Engineer: The target is a YD repeat-containing protein from Nocardiopsis: MWKSREIATLKSGGGGLAFYLGKPYSGEAHARTEDGGLKVWTFMEGSEDGPFTVWNASGKLILLGVRRHPYGKVGPWHEWDEEGRLLSETIYDALGNRIIHRELDENLNFVKQERFEPTTLQTDPETGRQSPAPWL

The starting binder is a nanobody: EVQLVESGGGLVQAGGSLRLSCAASGFTVSDYNMGWYRQAPGKQRVVVASIFSNGPPAYANSVKGRFTISRDNAKNTVYLQMNSLKPEDTAVYYCARKDPKWGEDRYSWGQGTQVTVSS

This is the structural model for those sequences.
């Protein structure tokens, strides 16, 4: 079981790096929202890295996603309404670029869908190897 | 008030070089995570290079070895040196500063500078 600290006990350094007791913080942090919900951050060596979640006062998840330093949001990000219905899905590539963005109505019908060109692997002309995506 | 002003864009032949500048005011560039982004016509804005308050810079794979991000703290300016330019580098280039608040994905953006690479 990893430790989770109240966000107020972390000190912000240059660029928003998180410190605990003078050292770059690795672990979870949490705070109560003004409406009685919960936010949970994840840090690695002072940078936001890992899951980010927001819960409402009723204990329902209203935001879930992952950050990966240095690029920010990666992978699927989901938002829900207060009743737990999915409002949106945004999928990011490893560089934090959007691939897909979807918005839904109360009946889970898409009311907006955007697709963006995926990152194309490039072939190294000397070796024939494809470069991986420029993500971590 | 945070302001970012990009300059240095222009028309260049393939294989050429350009240096973009991002003059910042209202904050100290070395204290923030900064980046260069680009947006080609009809495409989304994507990250090209990032420079951090602490740690080495990071680059999109498509520009590694060709582009270098740097800063001059005395001038409060971030640069993007672009070498070996290709037609696919044609885009509007934006300088950005990451808002340091945890859990927020807000950025301050410049107005952009056009880079056009002719074949």
């Amino acid at each position: 079981m990893w430790k989770s600290r109240e966000i107020a006990t972390l000190k912000s350094g240059g660029g928003g790096l998180a410190f605990y007791l003078g050292k770059p913080y690795s672990g979870e942090a949490h705070a109560r929202t003004e409406d009685g919900g919960l936010k949970v951050w994840t840090f690695m060596e002072g940078s936001e890295d890992g899951p980010f979640t927001v819960w409402n006062a009723s204990g329902k998840l209203i935001l879930l996603g992952v950050r990966r330093h240095p690029y920010g949001k990666v992978g699927p990000w989901h938002e829900w309404d207060e009743e737990g219905r999915l409002l949106s899905e945004t999928i990011y590539d490893a560089l934090g670029n959007r691939i897909i963005h979807r918005e839904l109505d109360e009946n889970l019908n898409f009311v907006k869908q955007e697709r963006f060109e995926p990152t194309t692997l490039q072939t190294d002309p000397e070796t024939g190897r494809q470069s991986p995506a420029p993500w971590l | 008030e945070v302001q970012l002003v990009e300059s240095g864009g222009g028309l260049v032949q393939a294989g050429g070089s350009l240096r973009l500048s991002c003059a910042a005011s209202g904050f100290t560039v070395s204290d923030y995570n900064m980046g260069w982004y680009r947006q080609a016509p009809g495409k989304q804005r994507v990250v090209v290079a990032s420079i951090f308050s602490n740690g080495p810079p990071a680059y999109a794979n498509s520009v590694k070895g060709r582009f270098t991000i740097s800063r001059d703290n005395a001038k409060n300016t971030v640069y993007l040196q672009m070498n070996s330019l290709k037609p696919e580098d044609t885009a509007v280039y934006y300088c950005a500063r990451k808002d340091p608040k945890w859990g927020e994905d807000r950025y301050s953006w410049g107005q952009g500078t056009q880079v056009t690479v002719s074949s």

Where do they meet?

Analyst: All structures and binding effects here are computed, not measured, and numbering is sequential along each chain. In the binder's CDR3, W102 nestles among target residues including I7, L10, A18, W41 and F43, while D105 forms salt bridges with target R67 and K73. CDR2 lies against target L17 and H69 to Y71, and the framework reaches target L95, N97, F116 and E117.

Engineer: The first step is S to N at binder position 53, where the serine hydrogen-bonds to the backbone of target G14. What happens?

Analyst: Predicted affinity is about the same, so the serine stays. N53 loses that bond and only grazes target L17, suggesting the bond contributes little.

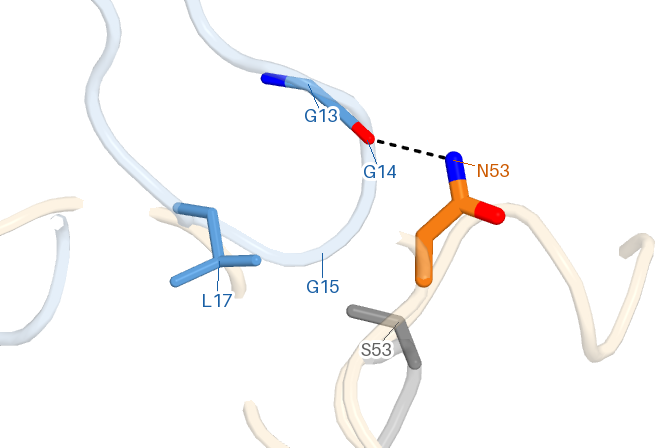
S to N at position 53, with the old side chain gray, the new one orange, and target G14, G15 and L17 blue. Here and below, any dashes link polar atoms that lie close in one sampled model; the description keeps to bonds found in a majority of the models.

Engineer: What about Y to L at position 32, S to V at 53 and P to L at 100? Y32 brushes target G15, P100 rests against it, and S53 has its bond to target G14.

Analyst: The combination is computed to be unfavorable and is dropped. No reliable binding pose emerges, so contacts cannot tell us which mutation is responsible.

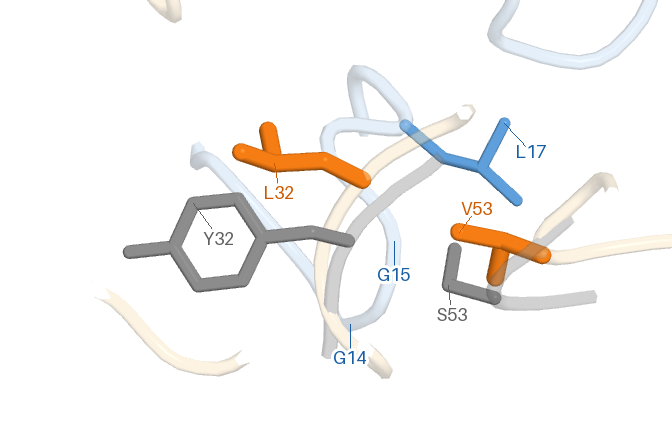
S to V at position 53 and Y to L at 32, near target G14, G15 and L17.

Engineer: Suppose we pair S to I at position 53 with N to F at 54, replacing the residues that touch target G14 and L17.

Analyst: Predicted affinity is far lower, and neither is kept. The binder's placement becomes uncertain. Adjacent bulky groups might crowd the loop, but their effects cannot be separated.

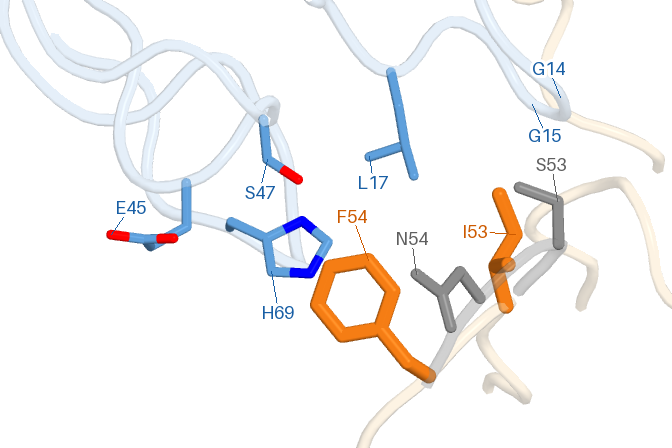
S to I at position 53 and N to F at 54, with target G14, L17 and H69.

Engineer: Next is S to L at position 53, again replacing the partner of target G14, with P to I at 57, which has no stable contact.

Analyst: This outperforms the start in silico and becomes the working design. The binder shifts: L53 meets target P70, and I57 lies against target Q122, bonding backbone to backbone. Binder N33 gains a hydrogen bond to target P70, while binder K43 loses its salt bridge to target E117. Isoleucine has the backbone NH that proline lacks, and leucine suits a nonpolar proline ring, so either mutation could help.

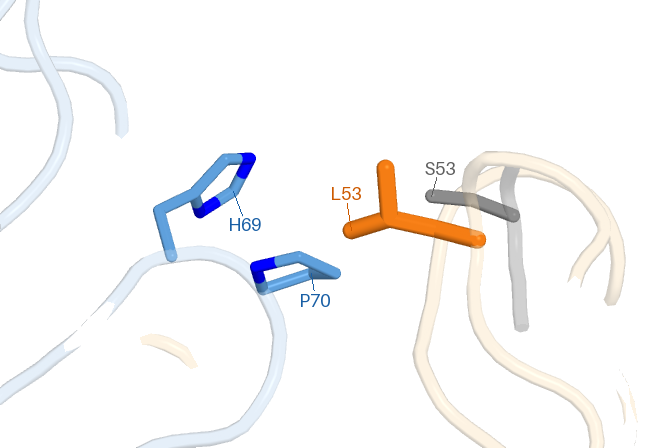
S to L at position 53 beside target H69 and P70, with the old binder laid onto the new pose.

Engineer: Binder P100 now sits against target G15 and G16. What does P to H at position 100 do?

Analyst: Computed affinity hardly moves, so proline remains. Histidine keeps both contacts and adds a hydrogen bond to the backbone of target G15, which may only repay the cost of shedding water.

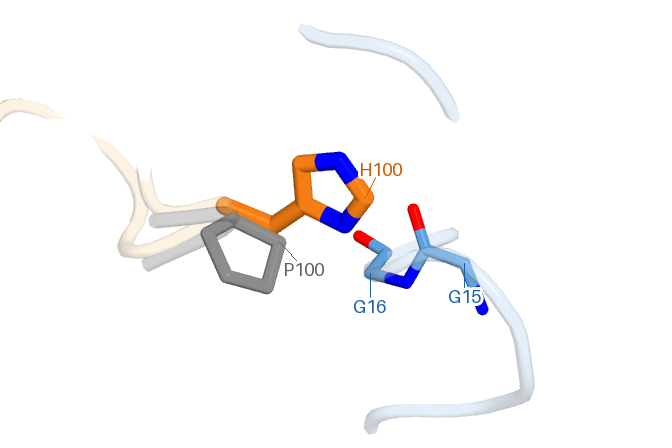
P to H at position 100, beside target G15 and G16.

Engineer: How about A to W at position 58 with G to M at 103? A58 touches target L121, and the G103 backbone bonds to target E48.

Analyst: They are expected to reduce affinity sharply and are discarded. There is no dependable pose to inspect, though either small residue may occupy a spot with little spare room.

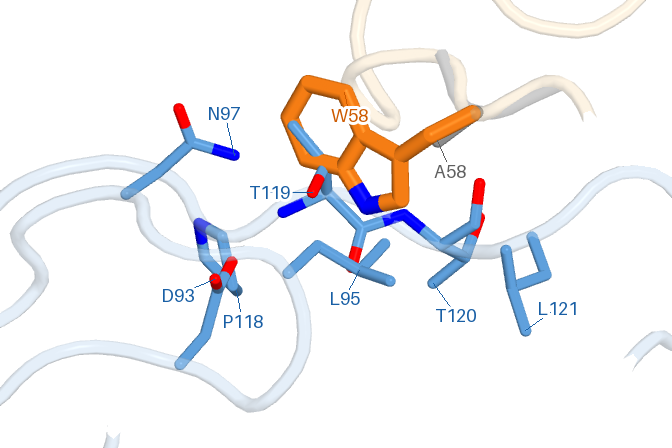
A to W at position 58, laid onto the earlier pose near target L95, N97 and L121.

Engineer: Take Y to R at position 59 and E to Y at 104. Y59 pairs backbones with target T120 and touches target Q122, while E104 skims target R67.

Analyst: This step underperforms in silico, leaving the working design unchanged. The complex is too uncertain for contacts to explain why.

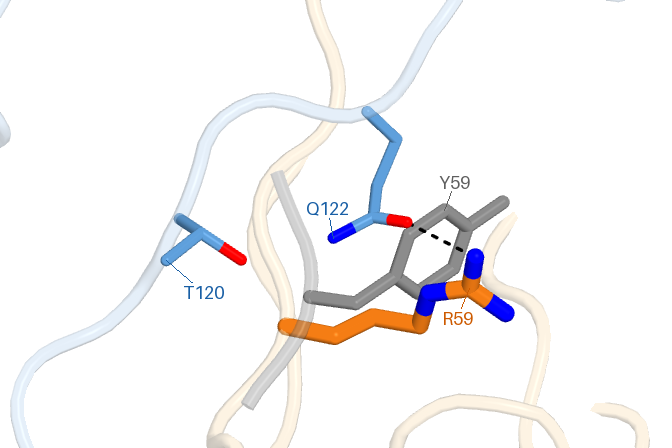
Y to R at position 59, with target T120 and Q122.

Engineer: And P to L at position 100 alone, replacing the proline against target G15 and G16?

Analyst: Predicted affinity is much higher, and L100 joins the working design. It rests on target P70. Binder K98 gains hydrogen bonds to the backbones of target Y71 and G96, and the binder's K101 backbone bonds to target R67, although binder D105 loses its salt bridge to target K73. Leucine probably supplies nonpolar contact while letting the loop resettle. Removing proline seems insufficient, since histidine brings no gain. This same mutation was in the unfavorable second step, so a combination can hide a useful change.

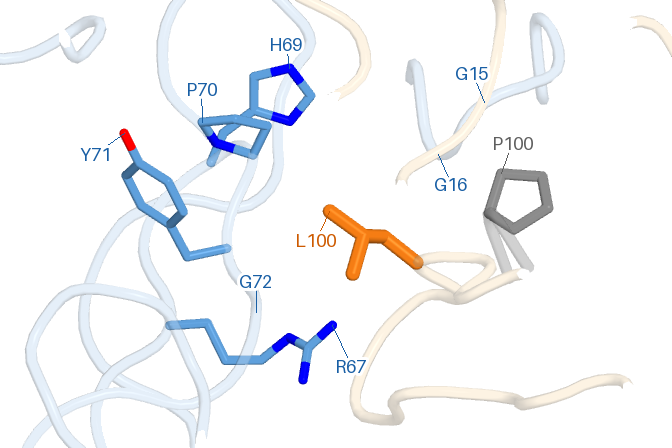
P to L at position 100, among target G15, G16, R67 and P70.

Engineer: Now consider K to T at position 98, K to R at 101 and R to K at 106. The lysines make those bonds to target Y71, G96 and R67, and R106 has no lasting partner.

Analyst: The set is computed to be strongly unfavorable and is not adopted. T98 loses contact, and R101 bonds to the backbone of target G15 instead. Binder L100 leaves target P70, and binder W102 loses its bond to target W41. The loop appears to rearrange, though no single mutation can be blamed.

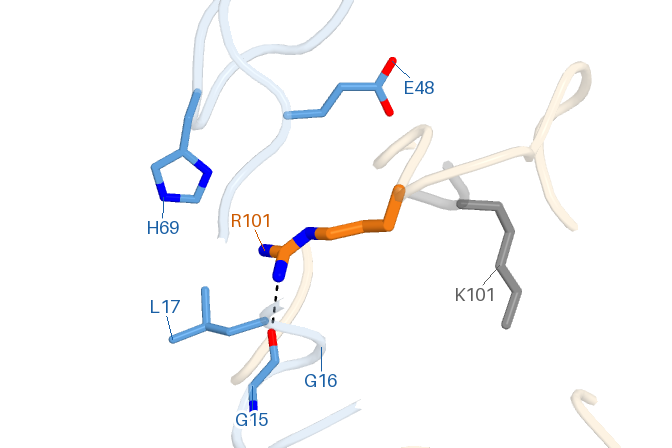
K to R at position 101, near target G15, E48 and H69.

Engineer: What of Y to F at position 59, W to Y at 102 and D to K at 105? Y59 meets target T120 and Q122, W102 fills the pocket by target W41, and D105 engages target R67 and the K73 backbone.

Analyst: Predicted affinity is far lower, so all are dropped. No trustworthy pose results. A smaller ring could underfill the pocket, and lysine could repel target R67, but both are inferences.

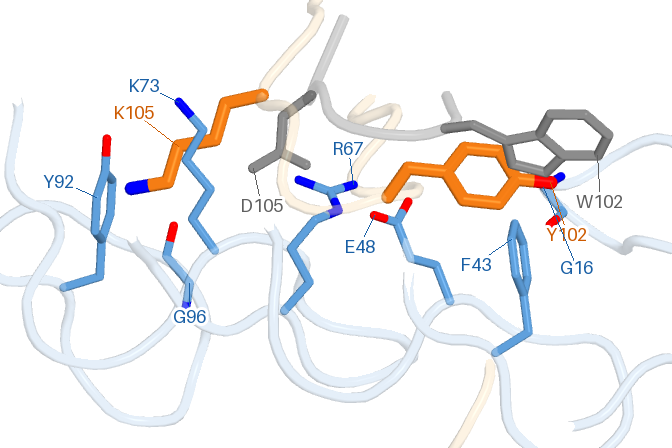
W to Y at position 102 and D to K at 105, laid onto the earlier pose near target F43, R67 and K73.

Engineer: Does Y to N at position 59 matter, given the tyrosine's contacts with target T120 and Q122?

Analyst: It is essentially neutral in silico and is not taken up at this step. N59 keeps both contacts and adds a hydrogen bond to target Q122, while binder K64 loses bonds to target T120 and L121. These changes may cancel.

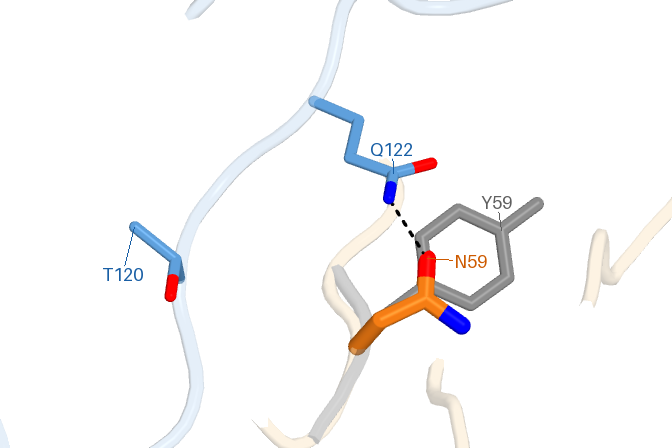
Y to N at position 59, beside target T120 and Q122.

Engineer: What if Y to N at position 59 comes with P to D at 56 and R to I at 106? P56 only grazes target L121 and S131, and R106 still lacks a partner.

Analyst: Together they are expected to enhance affinity, and all enter the working design. D56 hydrogen-bonds to target Y71 and lies against target L121. N59 retains the backbone pairing with target T120, and I106 makes no stable contact. Aspartate is a good acceptor for a tyrosine hydroxyl, but this step does not isolate its contribution.

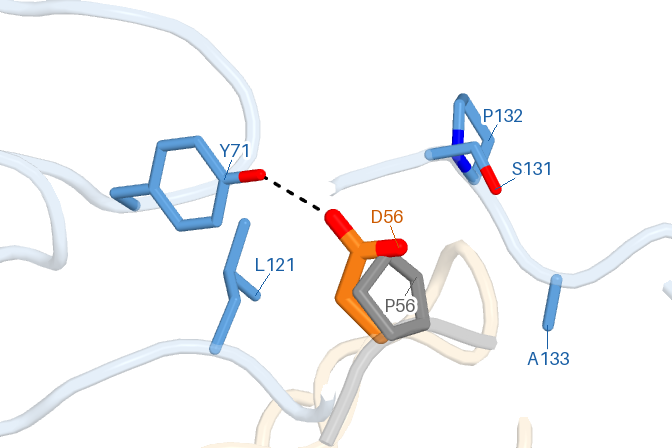
P to D at position 56, with target Y71, L121 and S131.

Engineer: Then comes F to Q at position 52, D to R at 56 and I to L at 57. Binder F52 touches target Y71 and L95, D56 meets target Y71 and L121, and I57 pairs with target Q122.

Analyst: This underperforms badly in silico and is set aside. L57 preserves its contacts, but Q52 loses target L95, and R56 loses the bond to target Y71. Either loss could matter.

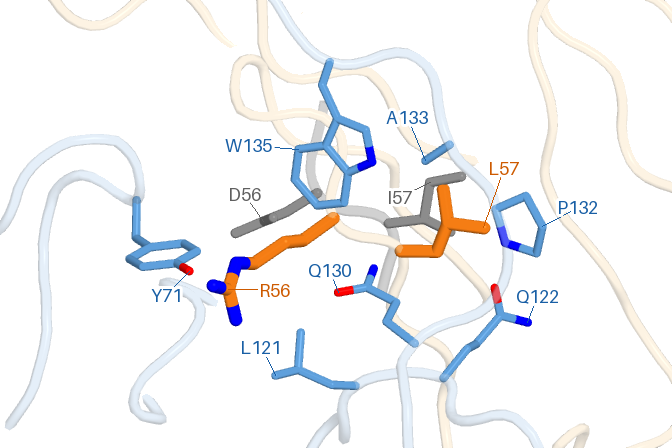
D to R at position 56 and I to L at 57, near target Y71, L121 and Q122.

Engineer: How do K to V at position 98, L to Y at 100 and G to Y at 103 fare? K98 bonds to target Y71 and G96, L100 touches target P70, and G103 bonds to target E48.

Analyst: They are computed to be highly unfavorable, and the working design stands. The pose is unresolved. Valine cannot make lysine's side-chain bonds, and the tyrosines might crowd the loop.

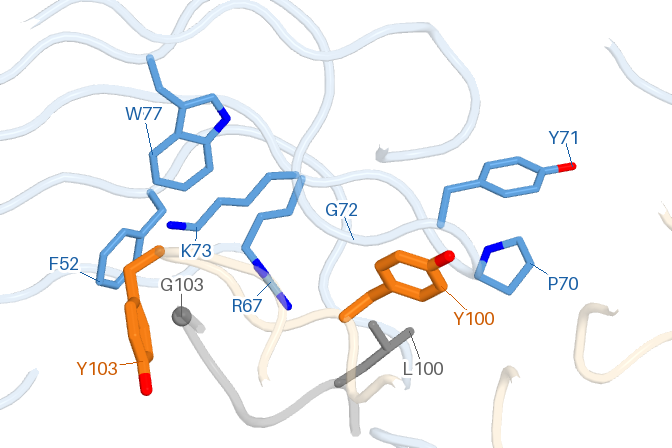
L to Y at position 100 and G to Y at 103, laid onto the earlier pose near target R67, P70 and Y71.

Engineer: And W to I at position 102 alone? The tryptophan touches target I7, L10 to S12, A18, W41 and F43, with hydrogen bonds to target G16 and W41.

Analyst: Predicted affinity is lower, so tryptophan stays. I102 reaches only target W41 and F43 and makes neither bond. The pocket seems to need size and hydrogen bonding as well as nonpolar character.

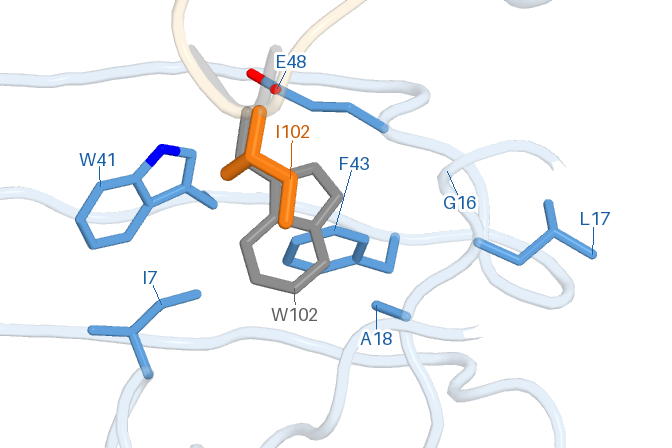
W to I at position 102, among target I7, A18, W41 and F43.

Engineer: Which design comes out best overall?

Analyst: The working design carrying L53, D56, I57, N59, L100 and I106, whose predicted affinity is far higher than the start's: EVQLVESGGGLVQAGGSLRLSCAASGFTVSDYNMGWYRQAPGKQRVVVASIFLNGDIANANSVKGRFTISRDNAKNTVYLQMNSLKPEDTAVYYCARKDLKWGEDIYSWGQGTQVTVSS

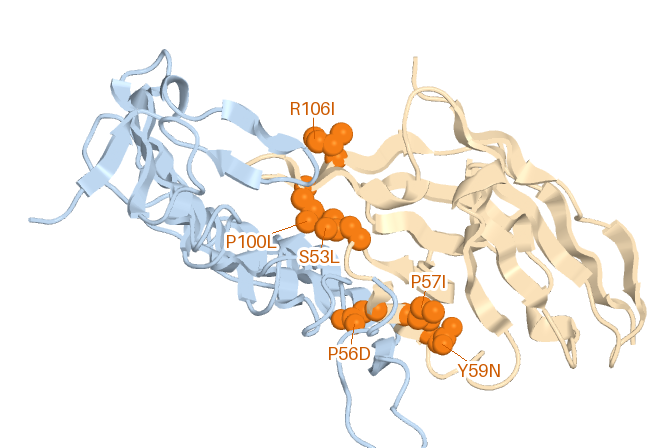
The whole final complex, with the target pale blue, the binder pale orange, and side chains that differ from the start as orange spheres.

Engineer: What does this target want from a binder?

Analyst: The predictions most directly favor tryptophan at 102, in the pocket by target W41 and F43, and leucine at 100, against target P70. With less certainty, because the mutations came in groups, they favor aromatic F52, nonpolar L53, an acceptor at 56 for target Y71, K98 reaching the target backbone, and acidic D105 beside target R67. Binder positions 57 and 59 pair backbones with target Q122 and T120, and 59 accepts tyrosine or asparagine. The predictions argue against shrinking W102, and against combinations that add bulk at 54, 58 or 103 or put positive charge at 56 or 105.